Fitting a Minibinder to a Heavy-Metal-Associated Domain

How does a small protein grip a surface that mixes positive charge with exposed hydrocarbon? The target, a heavy-metal-associated domain-containing protein from Pseudomonadota, presents strands rich in arginine alongside loops bearing leucine and alanine. A 73-residue minibinder faces this site with two helices.

Target sequence: MDGFEHVRAVATCVRVVHHLRGRIRLKLAETGPELPRPSETQVRHLHRVIEAAEGVRSIRLNLLARSCTVEYDPAVIPMDAWTDFLAGTGSEAAGILEDILRAKYREIVHAQLR

Starting binder: QKSFEGKSEEIIWDYYEQFQDMKDQLKRLLKENEVEMPLKIEFDEDNPEGSFREMQRLYLEVLRRIRRKRRKR

The predicted pose of the binder on its target:
């Protein structure tokens, strides 16, 4: 229905490589015979969603390492939200992050239809 | 005493880790493509973000040199 399942699919390819309260680095998994391979367009779209999301202060790409560093407000996005969301755990923290990402995703898609 | 320094230090270490990984990957890329280019770049603890950006710029330059070499062949 909406394209947010796309975000969920990309999340299965992502792992946490560094995490402080308010700063997380996420990396695309390099290997796996059946891992999804998001296109460059899909990655850029996800980048726009995260960058514009409530509670996200900045996002910095490392193209050579296929990773990004996100600085965020832990009062808005709980620290545990990231790991729980990526793992598919249905925690309250993961729900907060998912709601934020869905809201911004819909906003961006809506603007593009105009 | 160390609580505030610990967070700042961990951010610097994360940038340093990225810097070293990128440097190693560039060395391999240059060797594999037989491109000679000195990588005289050092991590600056007082400007870790700037060190990271300089390494990214170097990567783009390496790609340009590889592309030129392939056209000469």

Every structure and every verdict on binding here is computed, not measured. Each candidate is compared with the parent sequence, the best design up to that point, and residues belong to the binder unless marked as the target's.

Problem: Is the Leu26 to Ala candidate predicted to bind worse than the parent sequence?

Solution: Yes, worse, so Leu26 stays. In the parent it rests against target Leu64, in a loop, whereas the candidate cannot be placed reliably on the target. Alanine is probably too short to maintain that hydrophobic contact from the first helix.

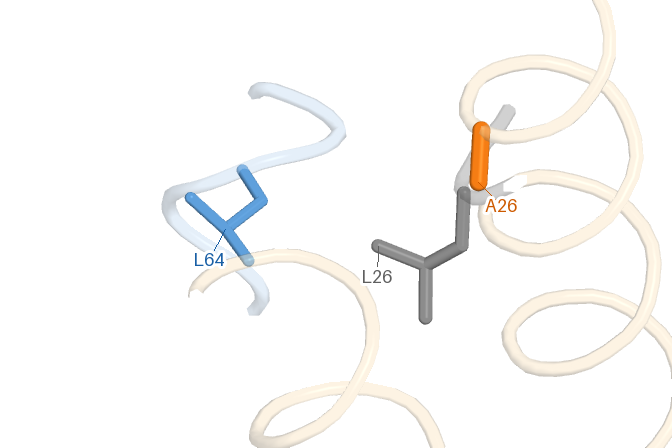
Leu26 to Ala beside target Leu64, with the old side chain gray, the new one orange and target residues blue. Only one of the repeated predictions is pictured each time, with dashes for its possible hydrogen bonds; only those that persist from model to model count as bonds in the text.

Problem: Is predicted binding impaired by Ile11 to Tyr together with Met22 to Thr?

Solution: Yes, impaired, and neither swap is kept. Both sit on the first helix, where Ile11 touches target Leu20 and Arg23, and Met22 touches target Asn62 and Leu64. No dependable binding arrangement emerges, and the blame cannot be divided between the swaps.

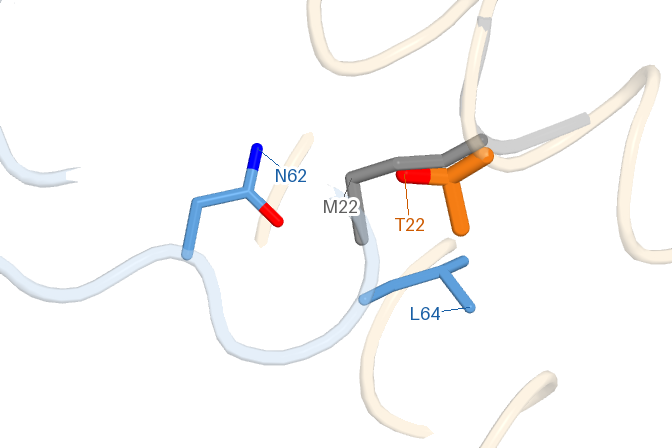
Met22 to Thr, overlaid on the parent's pose, near target Asn62 and Leu64.

Problem: What is the call on Asp14 to Asn: keep, cut or indifferent?

Solution: Cut; predicted binding worsens. Asp14, on the first helix, lies against target His18 and forms salt bridges with target Arg23 and Arg25. Asparagine has nearly the same shape but no charge, and the candidate's placement becomes uncertain, suggesting that the charge itself matters.

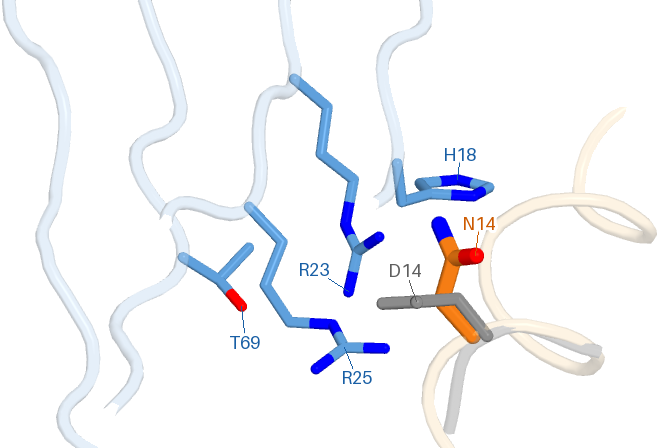
Asp14 to Asn, overlaid on the parent's pose, near target His18, Arg23 and Arg25.

Problem: Weaker or stronger in the model: the binder with Glu49 to Lys?

Solution: Neither, and the parent sequence stands. On the second helix, a salt bridge to target Arg60 gives way to two positive charges close together. That this costs so little suggests the original pairing contributes little, perhaps because water screens it.

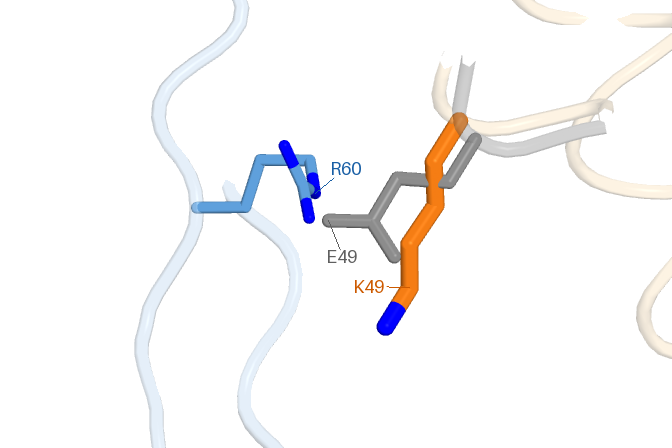
Glu49 to Lys beside target Arg60.

Problem: How does Gln18 to Glu affect predicted binding?

Solution: It improves greatly, and this candidate becomes the parent sequence. Gln18, on the first helix, lies against target Arg25 and hydrogen-bonds to target Asn62. Glutamate preserves both contacts and adds a salt bridge to target Arg60, although Phe52 loses touch with target Asn62. The likely benefit is a negative charge among arginines with almost no change of shape.

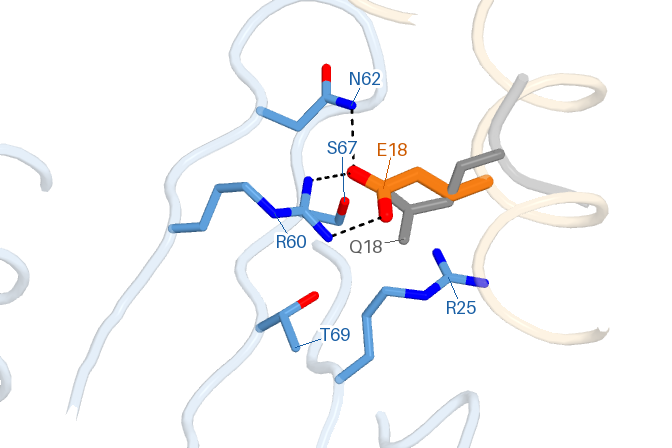
Gln18 to Glu among target Arg25, Arg60 and Asn62.

Problem: Is the candidate with Glu10 to Leu and Ile11 to Thr expected to bind worse than the parent sequence?

Solution: Yes, far worse, and it is dropped. Glu10 touches target Leu20 and makes a backbone hydrogen bond with target His18, while Ile11 leans on target Arg23. Neither replacement holds a lasting contact. The binder shifts, and Asp14 stops resting against target His18 and Arg25. New salt bridges from Glu17 and Asp21 to target Arg25 apparently do not compensate.

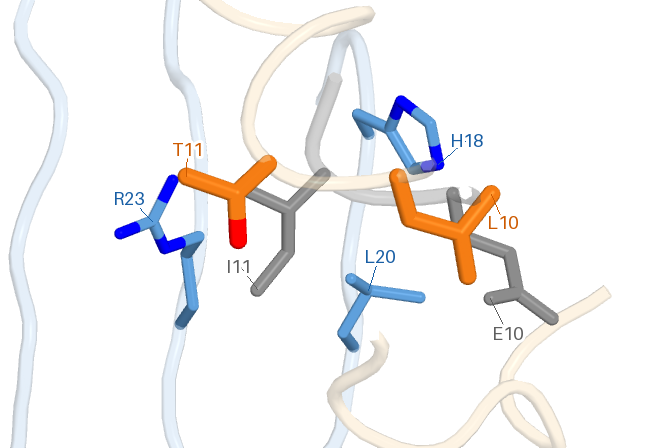
Glu10 to Leu and Ile11 to Thr near target His18, Leu20 and Arg23.

Problem: Is modelled binding impaired by Asp14 to Trp with Asp21 to Glu?

Solution: Yes, severely, so both are discarded. In the parent, Asp14 pairs with target Arg23 and Arg25, and Asp21, two turns along, with target Lys27. The candidate finds no credible pose. Since glutamate retains the charge, the bulky, neutral tryptophan is the likelier culprit, though the pair cannot prove it.

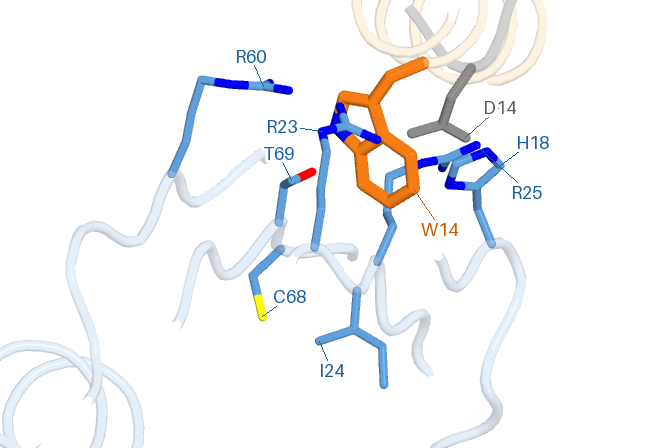
Asp14 to Trp, overlaid on the parent's pose, near target His18, Arg23 and Arg25.

Problem: Keep, cut or indifferent: Ile11 to Tyr on its own?

Solution: Cut; predicted binding worsens. Tyrosine touches target Arg23 just as isoleucine does. Elsewhere Glu17 gains a salt bridge to target Arg25, while Arg28 loses one to target Glu30. These contacts give no clear explanation, though the ring may fit less comfortably than isoleucine.

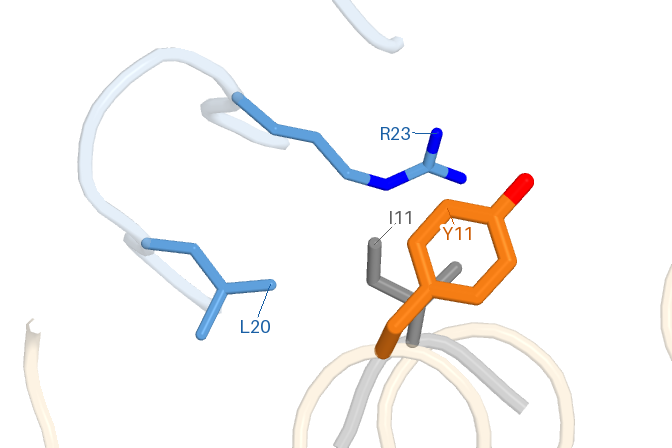
Ile11 to Tyr beside target Leu20 and Arg23.

Problem: Is the binder with Glu10 to Ala predicted to be weaker or stronger?

Solution: Neither, and the swap is not adopted. Alanine still touches target Leu20, though the backbone hydrogen bond with target His18 disappears. Neither that bond nor the charge at position 10 seems essential.

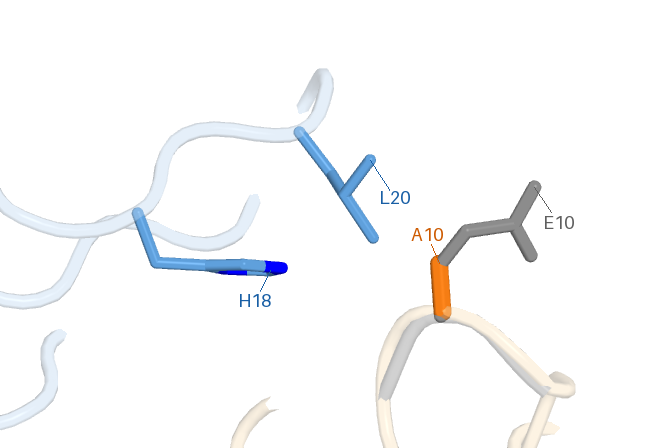
Glu10 to Ala beside target His18 and Leu20.

Problem: What is the computed binding outcome of Met55 to Trp?

Solution: Greatly impaired binding, so Met55 stays. On the second helix, both side chains only graze target Leu64. However, Leu26 loses its contact with that leucine and Arg28 its salt bridge to target Glu30, while Gln56 gains a hydrogen bond to the backbone of target Leu61. The large ring may disturb how the helices sit together.

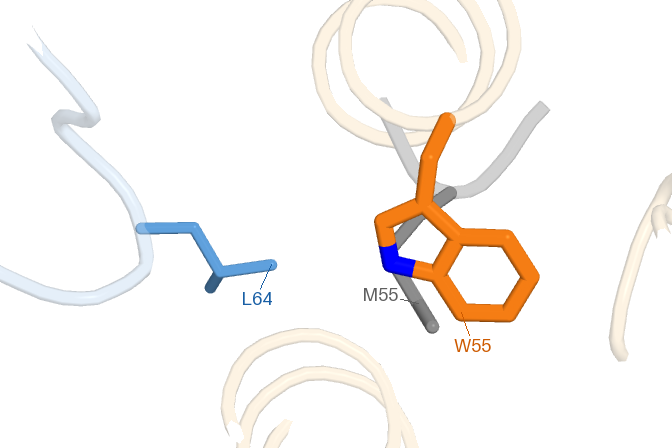
Met55 to Trp near target Leu64.

Problem: Does the candidate with Ser8 to Val and Asp21 to Tyr bind worse than the parent sequence in the model?

Solution: Yes, much worse, and it is set aside. Position 8, early in the first helix, has no consistent target contact either way. Tyr21 replaces the salt bridge to target Lys27 with a hydrogen bond and touches target Ala65. Glu18 gains a salt bridge to target Arg25, and Arg28 loses its own to target Glu30. Losing the acid is a plausible cause, but valine, which suits helices poorly, may contribute.

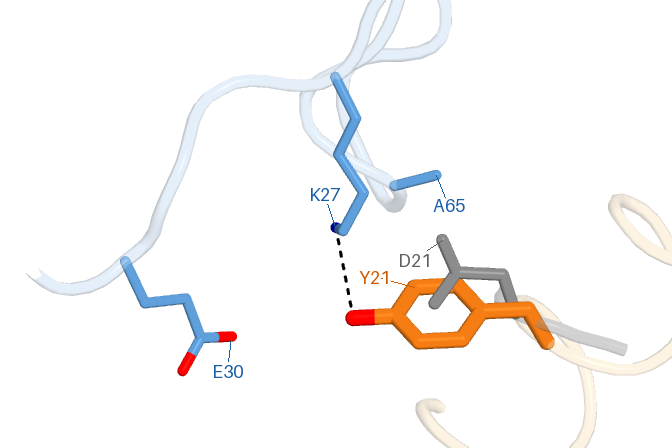
Asp21 to Tyr near target Lys27, Glu30 and Ala65.

Problem: Is predicted binding impaired by Gln25 to Gly with Arg65 to Glu?

Solution: No, it is preserved, and the parent is retained. Gln25, on the first helix, rests on target Leu64, which glycine only brushes. Position 65, on the second, stays clear of the target. Asp21 gains a salt bridge to target Arg25 and Met22 reaches target Ala65, but Arg28 nears the like-charged target Arg66. Gains and losses may cancel.

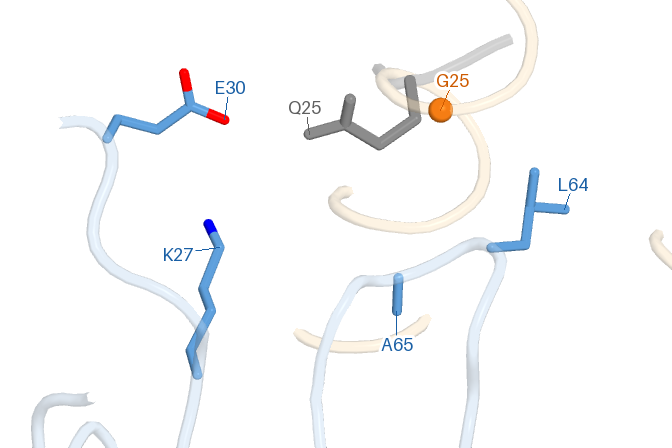
Gln25 to Gly near target Lys27, Leu64 and Ala65.

Problem: What is the call on Asp14 to Tyr: keep, cut or indifferent?

Solution: Cut; predicted binding worsens sharply, with no trustworthy pose. Tyrosine cannot reproduce the salt bridges to target Arg23 and Arg25, and its ring probably crowds the space that aspartate fills.

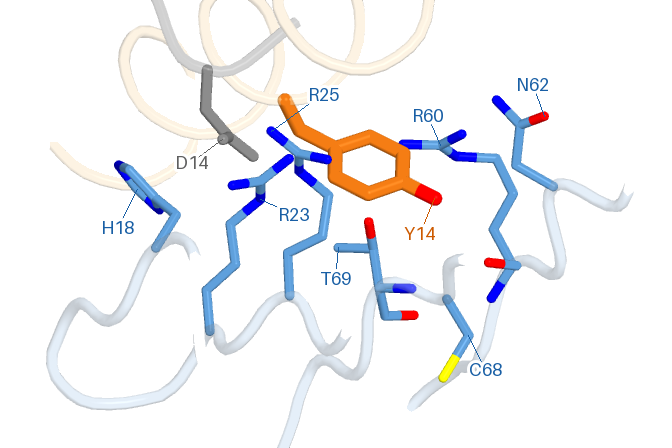
Asp14 to Tyr, overlaid on the parent's pose, near target His18, Arg23 and Arg25.

Problem: Weaker or stronger, as modelled: the binder with Lys7 to Arg and Gln25 to Ala?

Solution: Stronger, and both swaps enter the parent sequence. Lys7, early in the first helix, has no lasting target contact, whereas arginine lies against target Leu20 and hydrogen-bonds to the backbone of target Arg21. Ala25 still touches target Leu64. New contacts join Glu18 to target Asn62, Asp21 to target Arg25, and Met22 to target Ala65. Arginine may add an anchor and alanine allow a closer approach, but neither earns the credit alone.

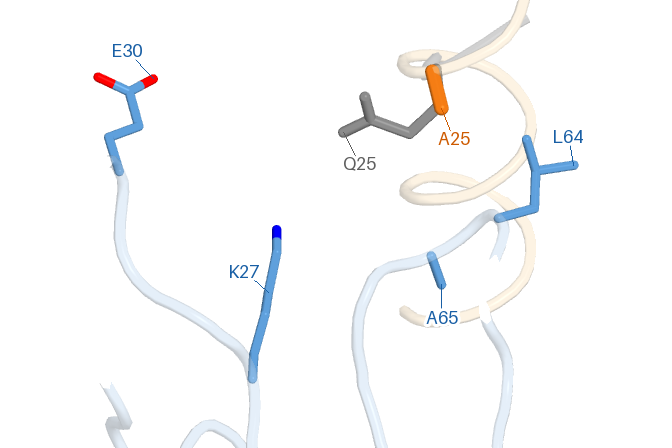
Gln25 to Ala near target Lys27, Leu64 and Ala65.

Problem: How does Met22 to Tyr affect predicted binding?

Solution: It is greatly impaired, so Met22 stays. Methionine touches target Asn62, Leu64 and Ala65, while tyrosine reaches only the first. Arg7, Ile11 and Asp14 also lose packing contacts, despite new ones made by Tyr15 and Glu18. A rigid ring probably cannot follow this loop as flexible methionine does, and so unsettles the helix.

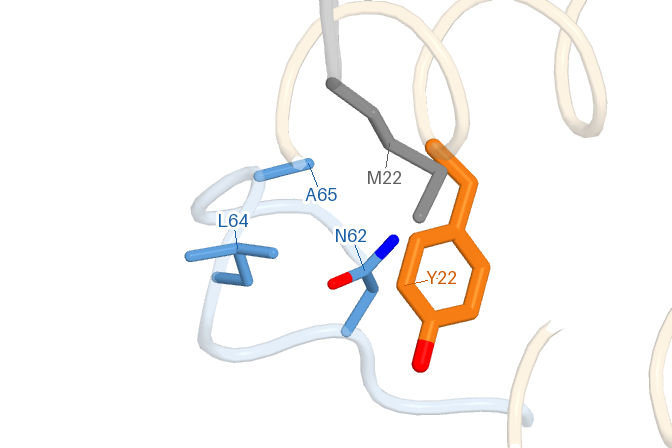
Met22 to Tyr beside target Asn62, Leu64 and Ala65.

Problem: Is the Asp24 to Asn candidate predicted to bind worse than the parent sequence?

Solution: No, they are comparable, and the parent stands. Neither side chain at this first-helix position engages the target, which probably explains why the charge is dispensable.

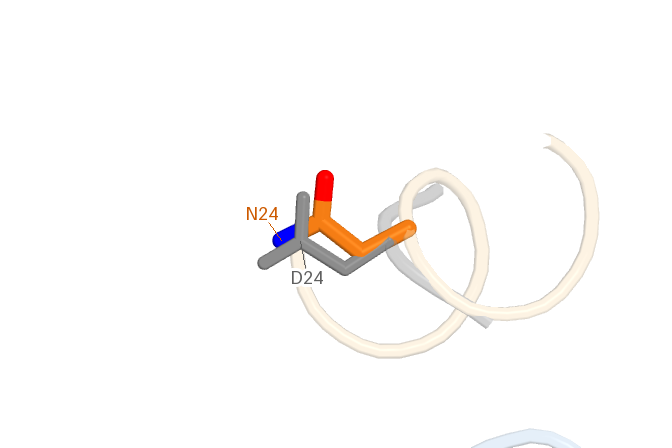
Asp24 to Asn, with no target residue close enough to be drawn.

Problem: Is computed binding impaired by Glu10 to Leu with Asp14 to Tyr?

Solution: Yes, heavily, and both are rejected. The parent's contacts here span target His18, Leu20, Arg23 and Arg25, but the candidate has no reliable placement. Tyr14 alone is already very damaging in the model, and Leu10 offers no rescue.

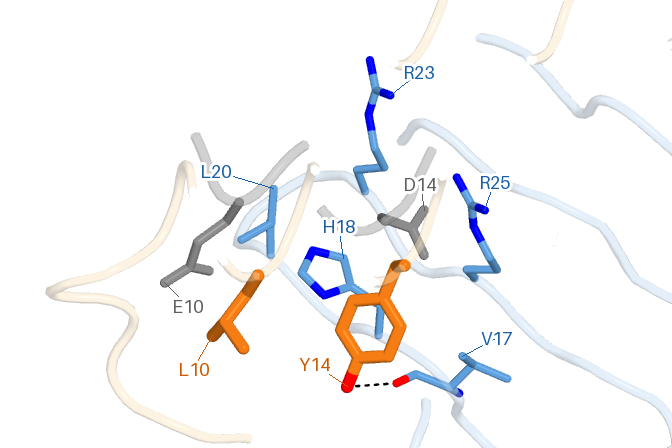
Asp14 to Tyr and Glu10 to Leu near target His18, Leu20, Arg23 and Arg25.

Problem: Keep, cut or indifferent: Phe52 to Lys with Glu61 to Lys?

Solution: Indifferent; predicted binding is flat, and the parent is unchanged. On the second helix, Phe52 only skims target Arg60, Lys52 brings a like charge near it, and position 61 makes no regular contact. Glu18 loses its salt bridge to target Arg60 and its packing against target Asn62. The contacts do not explain this tolerance, which cautions against crediting that one bridge for Glu18's benefit.

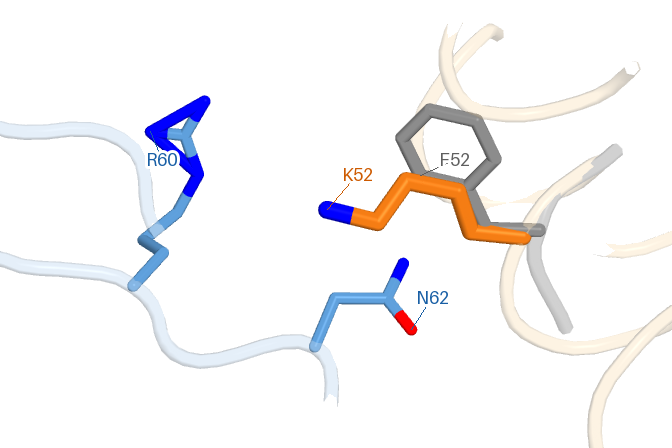
Phe52 to Lys near target Arg60 and Asn62.

Problem: Is the binder with Asp14 to Thr and Ala25 to Trp expected to be weaker or stronger?

Solution: Far weaker, so neither swap is kept, and the pose is left in doubt. Threonine removes the charge that pairs with target Arg23 and Arg25, while tryptophan puts bulk where alanine meets target Leu64. Either could be responsible.

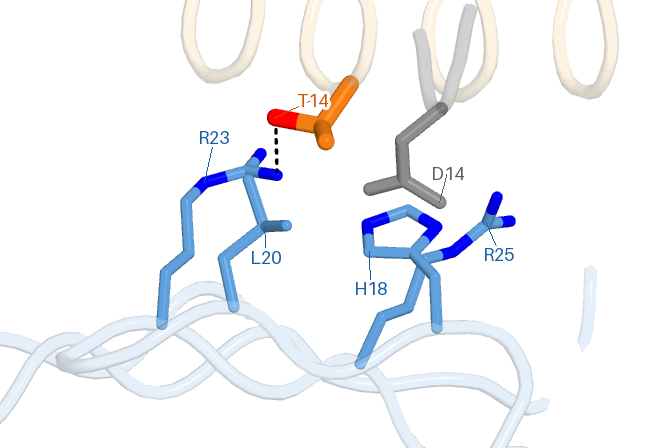
Asp14 to Thr near target His18, Arg23 and Arg25.

The best design overall carries Lys7 to Arg, Gln18 to Glu and Gln25 to Ala. It is predicted to bind far better than the starting binder, with a confidently modelled interface.

Final binder: QKSFEGRSEEIIWDYYEEFQDMKDALKRLLKENEVEMPLKIEFDEDNPEGSFREMQRLYLEVLRRIRRKRRKR

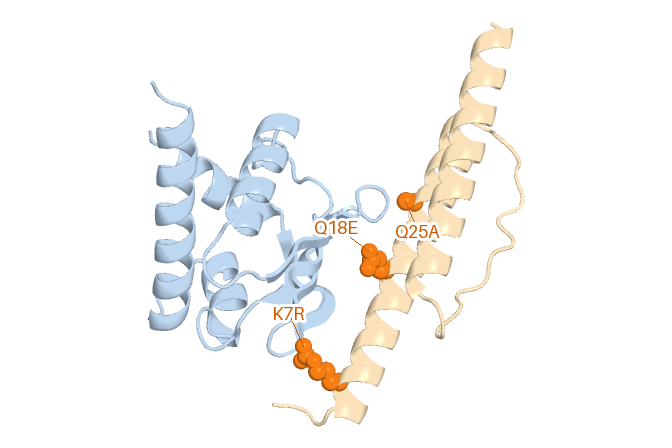
The final complex, with the target pale blue, the binder pale orange and side chains that differ from the start as orange spheres.

What does this target want? The predictions favor a row of acids on the first helix facing its basic strands: Asp14 for target Arg23 and Arg25, Glu18 near target Asn62 and Arg60, and Asp21 for target Arg25 and Lys27. Every candidate replacing Asp14 fares worse, whereas the charges at positions 10, 24 and 49 appear dispensable.

Around those acids, the predictions favor nonaromatic side chains. At one end, Ile11 and Arg7 cover target Leu20. At the other, flexible Met22, hydrophobic Leu26 and small Ala25 gather around target Leu64, joined by Tyr59 from the second helix. Arg7 and Ala25 are supported only as a pair. The changes to avoid are neutralizing Asp14, shortening Leu26, and introducing aromatic rings at positions 11, 14, 22 or 55, and probably at 21.